Antibody Fv substitutions against a ThiamineS protein

The starting Fv covers a largely hydrophobic surface of a ThiamineS protein from Eubacteriales, formed by short helices, their adjoining loops and a neighbouring strand. All structures and binding effects here are computed by a model, not measured.

Target: MQIKIKVTGLLTEYFPVGKGILPLHIEKPLTIKEILKLIPLSHELVMTVLVNGQRQDLSYIPPDEAEIVLISPLAGG

Starting Fv: VH: EVQLVQSGAEVKKPGSSVKVSCKASGGSIRKYEYSWVRQAPGQGLEWMGAIFLILRSENYAQKFQGRVTITADESTSTAYMELSSLRSEDTAVYYCARARKLNSVFEYWGQGTLVTVSS VL: NFMLTQPHSVSESPGKTVTISCTRSSGNIGDYYLQWYQQRPGSAPTTVIYEGTKRPSGVPDRFSGSIDSSSNSASLTISGLKTEDEADYYCQSYESNYGTIIFGGGTKLTVL

Co-folded model of the target and the binder:
Amino acid sequence: MQIKIKVTGLLTEYFPVGKGILPLHIEKPLTIKEILKLIPLSHELVMTVLVNGQRQDLSYIPPDEAEIVLISPLAGG
Amino acid sequence: EVQLVQSGAEVKKPGSSVKVSCKASGGSIRKYEYSWVRQAPGQGLEWMGAIFLILRSENYAQKFQGRVTITADESTSTAYMELSSLRSEDTAVYYCARARKLNSVFEYWGQGTLVTVSS
Amino acid sequence: NFMLTQPHSVSESPGKTVTISCTRSSGNIGDYYLQWYQQRPGSAPTTVIYEGTKRPSGVPDRFSGSIDSSSNSASLTISGLKTEDEADYYCQSYESNYGTIIFGGGTKLTVL
């Protein structure tokens, strides 16, 4: 299944390409917590998760083709 | 411009550990990804792992998981790679390399550090 | 993990054009940035192409990169070949997790 992760704010400076969008292919449905372990980002830097525009917690399992927006309180520096 | 200056060559016995340093001249280390890449004599480049302090991220190639530790010291602008349980196959030149972002080019490379593992 | 496969060696005469291929075994090559590095004996690698097709400042325009999605391969092309281009060349890309980095096996370019 295909998902895309969108980083926001200061995180966009450290992730590749375009609008901070990271396409990710996963073999099976996974929780947000499990998905975050697949990318090189500490979950400690994720304040809020939106899935298709709706706030969700780390136990939520996104559907196929979901857009996952990561909102971080990341301080520079 | 930044320069990555690595510690000098080392000769090690099998079973020991080595810790190689990589000092970033003229810049902060926090906002960059620092990778370690090795090259055995006559062989290709092999990525070992990376640290990215601002993302609080450390990633290792599966081949080296459990033997390699990558750290950084912001106060001295120095990244480190420690490889334990050394064997003769670990004889290589070890490079540090810096990238601005995940999934981007290594713009700067250290000069390399020769580590020789022999009895 | 995926692999990046390069020819072991290529050779060509000065003034001619050479192309070095880099084929990705799984995943779409166009979905991940791909770099080309040049390495002369005893020296650290230097970048000649980044993000598939871009040249860093100071790299001659006779170096070019391309991506072919249909063959799932990248190419480094060096035109107007010079003896100073004799080196090892590595392609490099990423796993889908964005944290794992893979190099190709390297290609020895001989300028005869």
């Amino acid at each position: 299944m295909q998902i895309k992760i969108k980083v926001t704010g200061l995180l966009t400076e450290y992730f590749p390409v375009g609008k901070g969008i990271l396409p990710l292919h996963i073999e099976k449905p996974l929780t947000i917590k499990e998905i975050l372990k697949l990318i090189p980002l500490s979950h400690e830097l994720v304040m809020t998760v939106l899935v298709n525009g709706q706030r969700q917690d780390l136990s939520y399992i996104p559907p196929d083709e979901a857009e996952i927006v990561l909102i971080s309180p990341l301080a520079g520096g | 411009e930044v320069q990555l200056v690595q510690s000098g060559a080392e000769v090690k016995k099998p079973g020991s550990s080595v810790k190689v340093s990589c000092k970033a001249s003229g810049g902060s280390i926090r906002k960059y990804e620092y990778s370690w890449v090795r090259q055995a004599p006559g062989q290709g480049l092999e990525w070992m792992g990376a640290i990215f302090l601002i993302l609080r991220s450390e990633n290792y190639a599966q081949k080296f998981q459990g033997r390699v530790t990558i750290t950084a010291d912001e106060s001295t602008s120095t990244a480190y790679m420690e490889l334990s349980s050394l064997r003769s196959e670990d004889t290589a030149v070890y490079y540090c390399a810096r990238a601005r972002k995940l999934n981007s080019v290594f713009e700067y490379w250290g000069q390399g550090t020769l580590v020789t593992v022999s009895s | 993990n995926f692999m990046l496969t390069q020819p072991h060696s290529v050779s060509e005469s000065p003034g001619k054009t050479v192309t070095i291929s880099c084929t990705r075994s799984s995943g779409n090559i166009g979905d991940y940035y791909l770099q080309w590095y040049q390495q002369r004996p005893g020296s650290a690698p230097t970048t000649v192409i980044y993000e598939g097709t871009k040249r860093p400042s100071g790299v001659p325009d006779r170096f070019s990169g391309s991506i072919d999605s249909s063959s799932n391969s990248a190419s480094l092309t060096i035109s107007g070949l010079k003896t100073e281009d004799e080196a090892d060349y590595y392609c490099q890309s990423y796993e889908s997790n964005y944290g794992t980095i893979i190099f190709g096996g390297g290609t020895k370019l001989t300028v005869l």

Numbering is sequential along each chain. At the start, heavy-chain F52, I54, L55, K101 and L102 surround target Y14, and heavy-chain R56 forms a salt bridge with target E44. Light-chain Y33 rests on target P16, while light-chain Y98 reaches target L22 and P23. Each mutant is compared with its parent, the best design so far.

Mutant 1. Given heavy-chain F106L/light-chain Y32W, the model expects improved binding. Neither position, in CDR-H3 and CDR-L1 respectively, touches the target steadily before or after. Elsewhere, light-chain Y98 gains packing on target L24 and a backbone hydrogen bond with L38, and heavy-chain K101 reaches target F15. Heavy-chain S57 loses its hydrogen bond to target P40, and heavy-chain N103 leaves target P16. The benefit seems indirect and cannot be assigned to either substitution. Both carry forward.

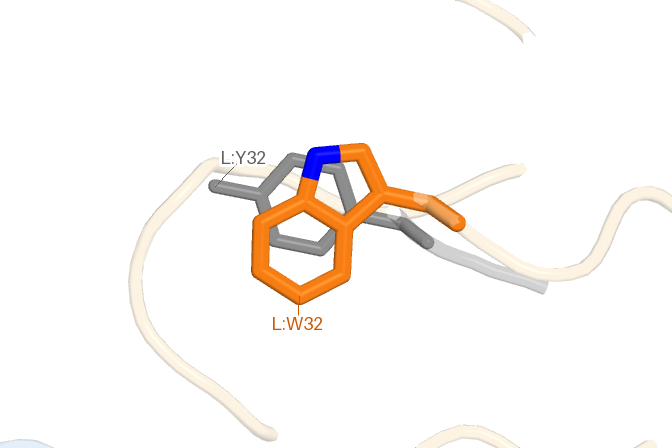
Light-chain Y32W, with the old side chain gray and the new one orange; target residues, blue in close-ups, are too distant to appear here. Only one of the repeated predictions is pictured each time, with dashes for its possible hydrogen bonds; some don't hold up in repeat predictions, and the text doesn't count them.

Mutant 2. For light-chain S96L, predicted binding improves greatly over the parent. The CDR-L3 serine only grazes target L24, whereas leucine packs against I5, L22, L24, I39 and P40. It probably fills a hydrophobic hollow that a small polar residue leaves empty. Among other shifts, light-chain D31 and W32 pick up target P23 and L22, respectively, as light-chain Y98 releases them, and heavy-chain N103 returns to target P16. This becomes the parent.

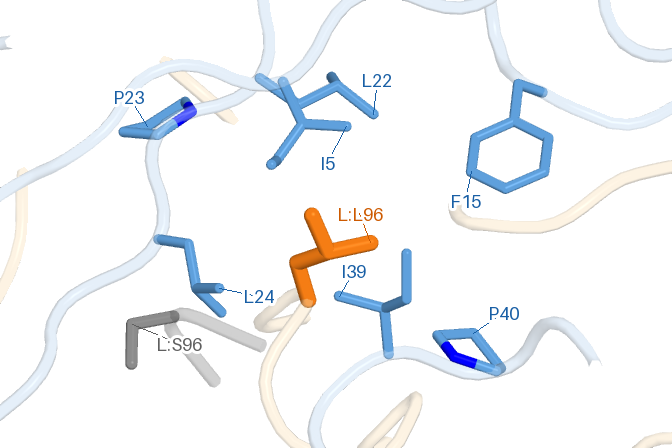
Light-chain S96L among target I5, L22, L24, I39 and P40, with the old binder laid onto the new pose.

Mutant 3. With light-chain N97R, modelled binding comes out about equal to the parent's. Both CDR-L3 residues lie against target L24 and hydrogen-bond to the backbone of H25, so the added charge appears to find no new partner. Light-chain L96 loses its contact with target L24. Asparagine stays.

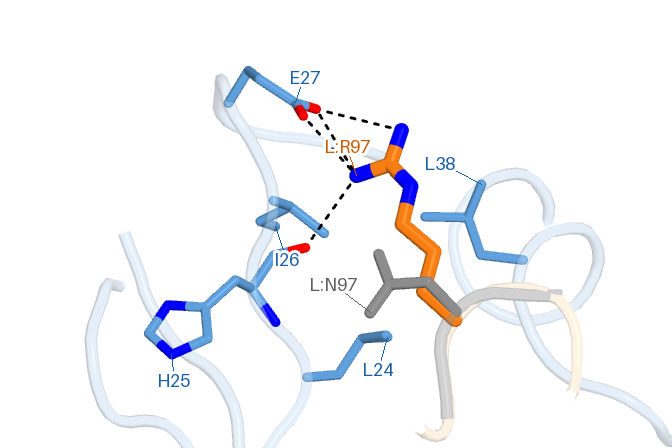
Light-chain N97R near target L24, H25 and E27.

Mutant 4. The check on light-chain W32L shows predicted affinity down. Tryptophan now covers target L22 and P23, but leucine reaches only P23. A broad aromatic ring seems to span this stretch of strand better than a smaller aliphatic group. The parent is kept.

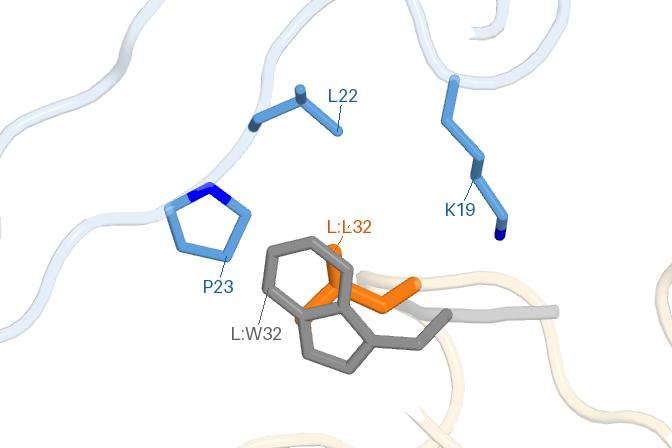
Light-chain W32L beside target K19, L22 and P23.

Mutant 5. Light-chain G30I/G99M leaves the predicted hold on the target much looser. In CDR-L1, isoleucine loses the backbone hydrogen bond that glycine makes to target K19. In CDR-L3, methionine packs against target P40, which glycine only skims, yet light-chain L96 comes away from target I5 and L24. Added bulk may distort either loop, though the two effects cannot be separated. Both substitutions are dropped.

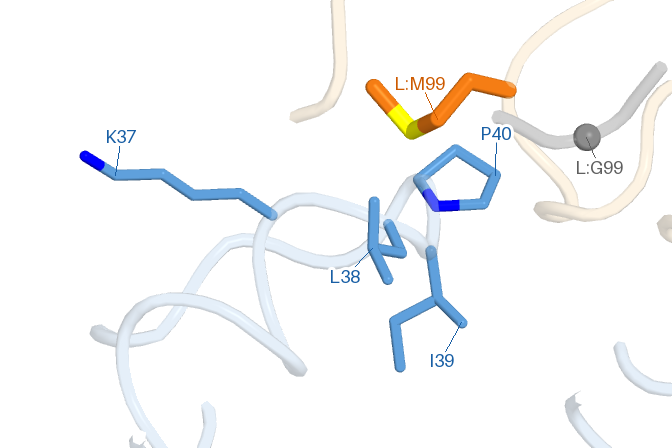
Light-chain G99M near target L38, I39 and P40.

Mutant 6. Given heavy-chain N103G, binding is expected to improve. The CDR-H3 asparagine lies against target P16, while glycine makes no lasting contact and light-chain W32 takes up packing on that proline. Removing the polar side chain may make room for a better-matched aromatic partner, or let the loop relax. This becomes the parent.

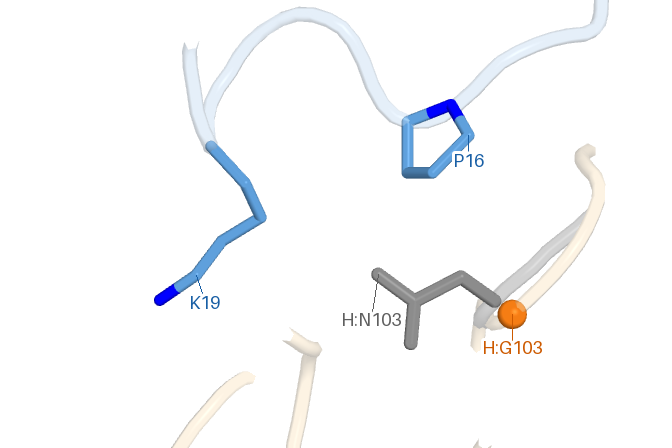
Heavy-chain N103G near target P16 and K19.

Mutant 7. For light-chain Y98L, predicted binding remains essentially unchanged. Either CDR-L3 residue packs against target L38 and shares a backbone hydrogen bond with it, although light-chain L96 loses target L24 in the mutant. The bond uses only main-chain atoms, which may explain why the ring is dispensable. Tyrosine stays.

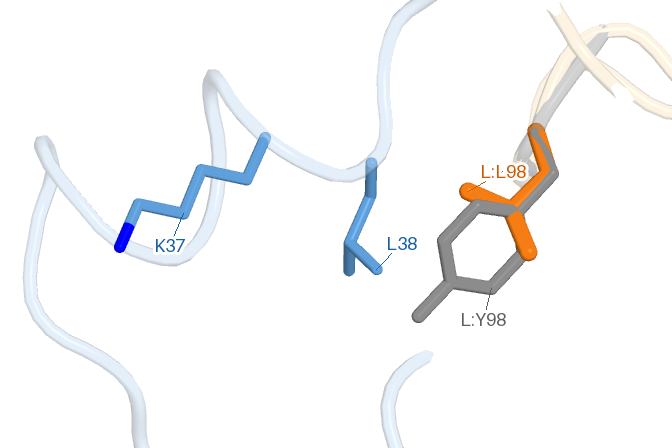
Light-chain Y98L beside target K37 and L38.

Mutant 8. With heavy-chain L55Y/light-chain W32Q, computed binding comes out far weaker. In the parent, the CDR-H2 leucine nestles among target Y14, F15 and L41 and forms a backbone hydrogen bond with S42, while the tryptophan covers target P16, L22 and P23. The model cannot place the mutant reliably, so its contacts are unknown. Crowding by tyrosine and loss of the tryptophan ring are both plausible causes. Neither substitution is kept.

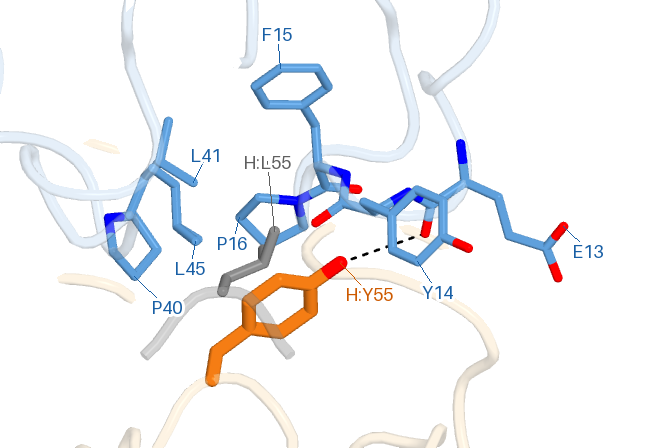
Heavy-chain L55Y with target Y14, F15, P40 and L41.

Mutant 9. The check on heavy-chain R56Q shows predicted affinity roughly flat. Glutamine keeps this CDR-H2 position against target S42 and L45 but gives up the salt bridge to E44. The ion pair apparently adds little, as is common where water competes for the charges. The parent stands.

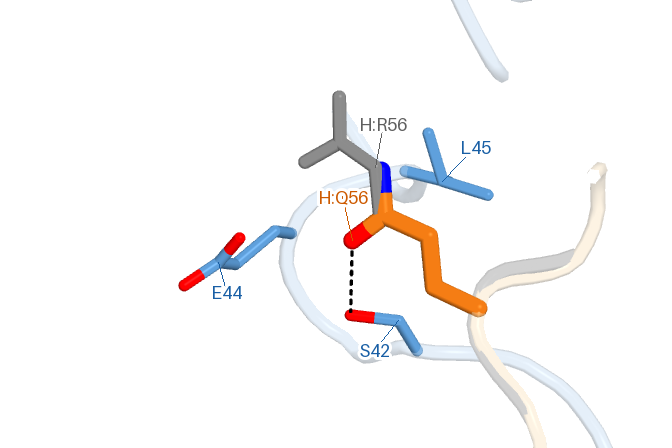
Heavy-chain R56Q beside target S42, E44 and L45.

Mutant 10. Heavy-chain L55D leaves the modelled grip far looser than the parent's. No dependable bound arrangement emerges, so the explanation rests on leucine's surroundings. Target Y14, F15 and L41 form a largely nonpolar site, where burying a carboxylate would probably be costly. Leucine stays.

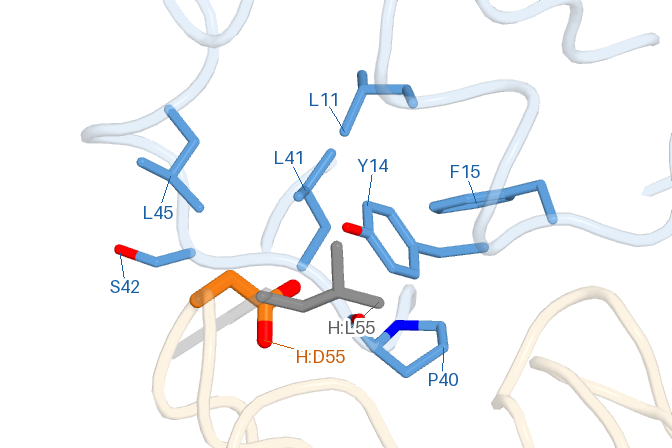
Heavy-chain L55D, laid onto the parent's pose, among target Y14, F15, L41 and S42.

Mutant 11. Given light-chain D31Y/G99M, the model expects sharply diminished binding. Tyrosine in CDR-L1 retains aspartate's contact with target P23. Glycine brushes target L38 and P40, but methionine finds no steady partner. Light-chain Y33, L96 and N97 lose target K19, I5 and L24, respectively. Both mutants containing G99M pull light-chain L96 off target I5, which casts suspicion on methionine without isolating it. The pair is dropped.

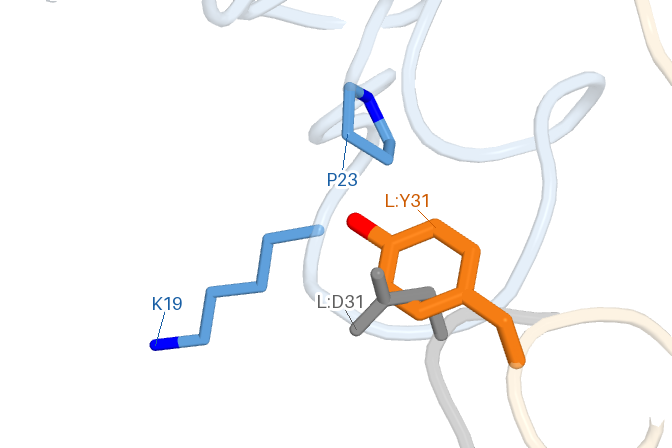
Light-chain D31Y near target K19 and P23.

Mutant 12. For light-chain L96Y, predicted binding deteriorates severely. Leucine's contacts with target I5, L24, I39 and P40 give way to tyrosine packing on L22 alone, and light-chain Y33 loses target K19. The hollow seems unable to accept a long, rigid ring with a polar tip. The parent is kept.

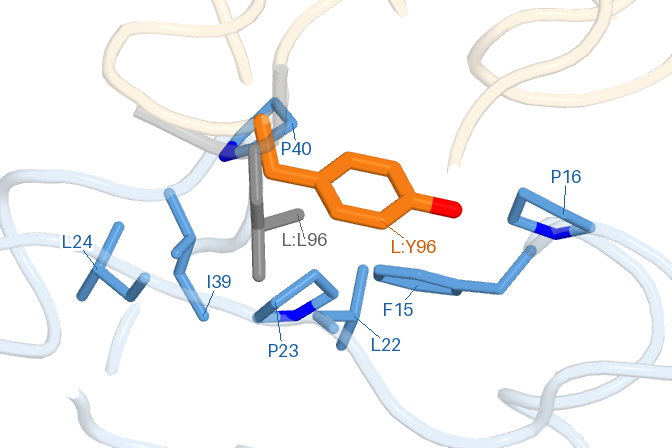
Light-chain L96Y with target L22, L24, I39 and P40.

Mutant 13. With light-chain D31Y/W32D, modelled binding comes out much weaker. Position 31 leaves target P23, and position 32 trades target P16, L22 and P23 for a glancing touch on V17. Light-chain G30 and Y33 also release target K19, so much of CDR-L1 disengages. Replacing a broad ring with a short acid is a plausible cause, but D31Y may contribute. Neither carries forward.

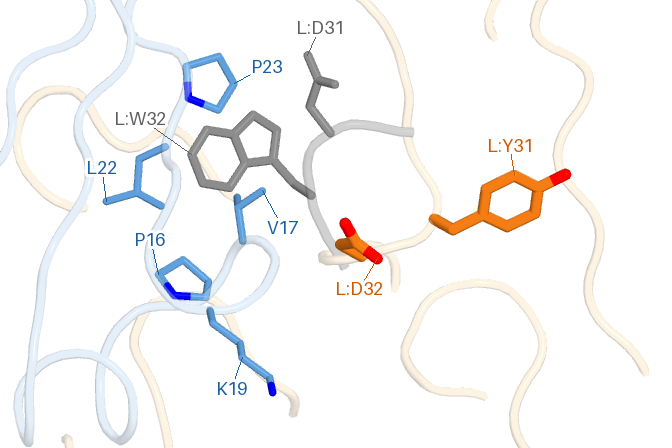
Light-chain D31Y/W32D with target P16, V17, K19, L22 and P23.

Mutant 14. The check on light-chain W32Y, a reversion, shows predicted affinity about level. Tyrosine loses target P16 but still covers L22 and P23 and adds a hydrogen bond to the P23 backbone. Heavy-chain K101 gains target F15. Either aromatic residue appears adequate in this background, a further reason not to credit tryptophan alone for mutant 1. Tryptophan stays.

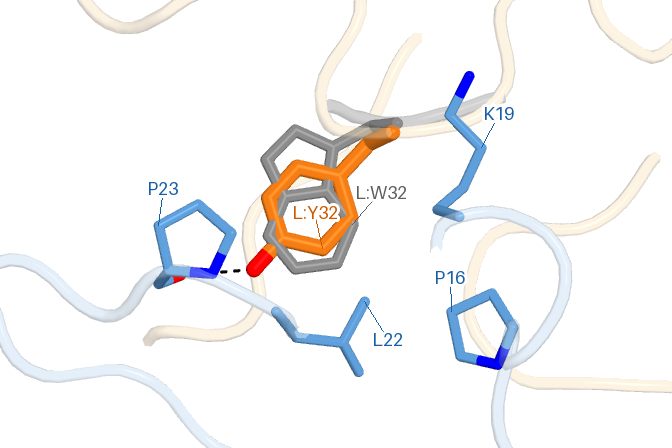
Light-chain W32Y beside target P16, L22 and P23.

Mutant 15. Light-chain Y33Q/L96H leaves the computed hold much looser. In CDR-L1, tyrosine's packing on target P16 and K19 dwindles to a faint contact with P16. Histidine keeps target L24 and hydrogen-bonds to the P23 backbone, but loses I5, I39 and P40. Light-chain G30, D31 and N97 also shed contacts. The new bond apparently cannot offset the lost packing, though each substitution's share is unresolved. Both are dropped.

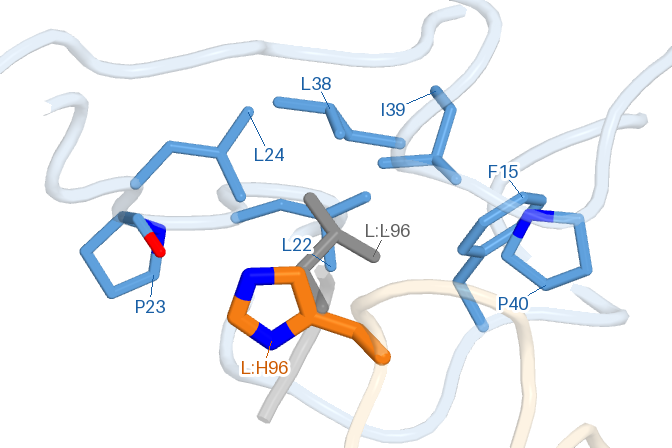
Light-chain L96H with target P23, L24, I39 and P40.

The best design overall is mutant 6, carrying heavy-chain N103G/F106L and light-chain Y32W/S96L. It is predicted to bind far better than the starting Fv, and its interface is modelled with confidence.

Final Fv: VH: EVQLVQSGAEVKKPGSSVKVSCKASGGSIRKYEYSWVRQAPGQGLEWMGAIFLILRSENYAQKFQGRVTITADESTSTAYMELSSLRSEDTAVYYCARARKLGSVLEYWGQGTLVTVSS VL: NFMLTQPHSVSESPGKTVTISCTRSSGNIGDWYLQWYQQRPGSAPTTVIYEGTKRPSGVPDRFSGSIDSSSNSASLTISGLKTEDEADYYCQSYELNYGTIIFGGGTKLTVL

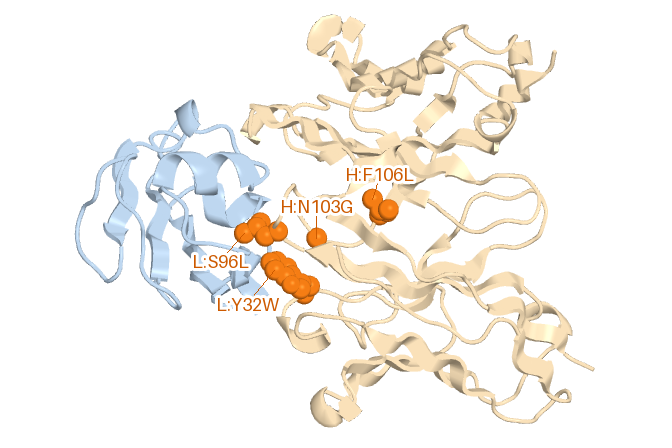
The final complex, with the target pale blue, the binder pale orange and the side chains that differ from the start as orange spheres.

Against this target, the predictions favor medium-sized aliphatic anchors in two hydrophobic sites: light-chain L96 against target I5, L24, I39 and P40, and heavy-chain L55 against target Y14, F15 and L41. They also favor tryptophan or tyrosine at light-chain 32, over target L22 and P23, and glycine over asparagine at heavy-chain 103. Light-chain 97 and 98 and heavy-chain 56 tolerate the replacements tried, even at the cost of a salt bridge.

The predictions most clearly disfavor aspartate at heavy-chain 55, tyrosine at light-chain 96 and, less severely, leucine at light-chain 32. On the weaker evidence of paired substitutions, they favor keeping light-chain G30, D31, Y33 and G99, and avoiding larger or more polar side chains at either anchor.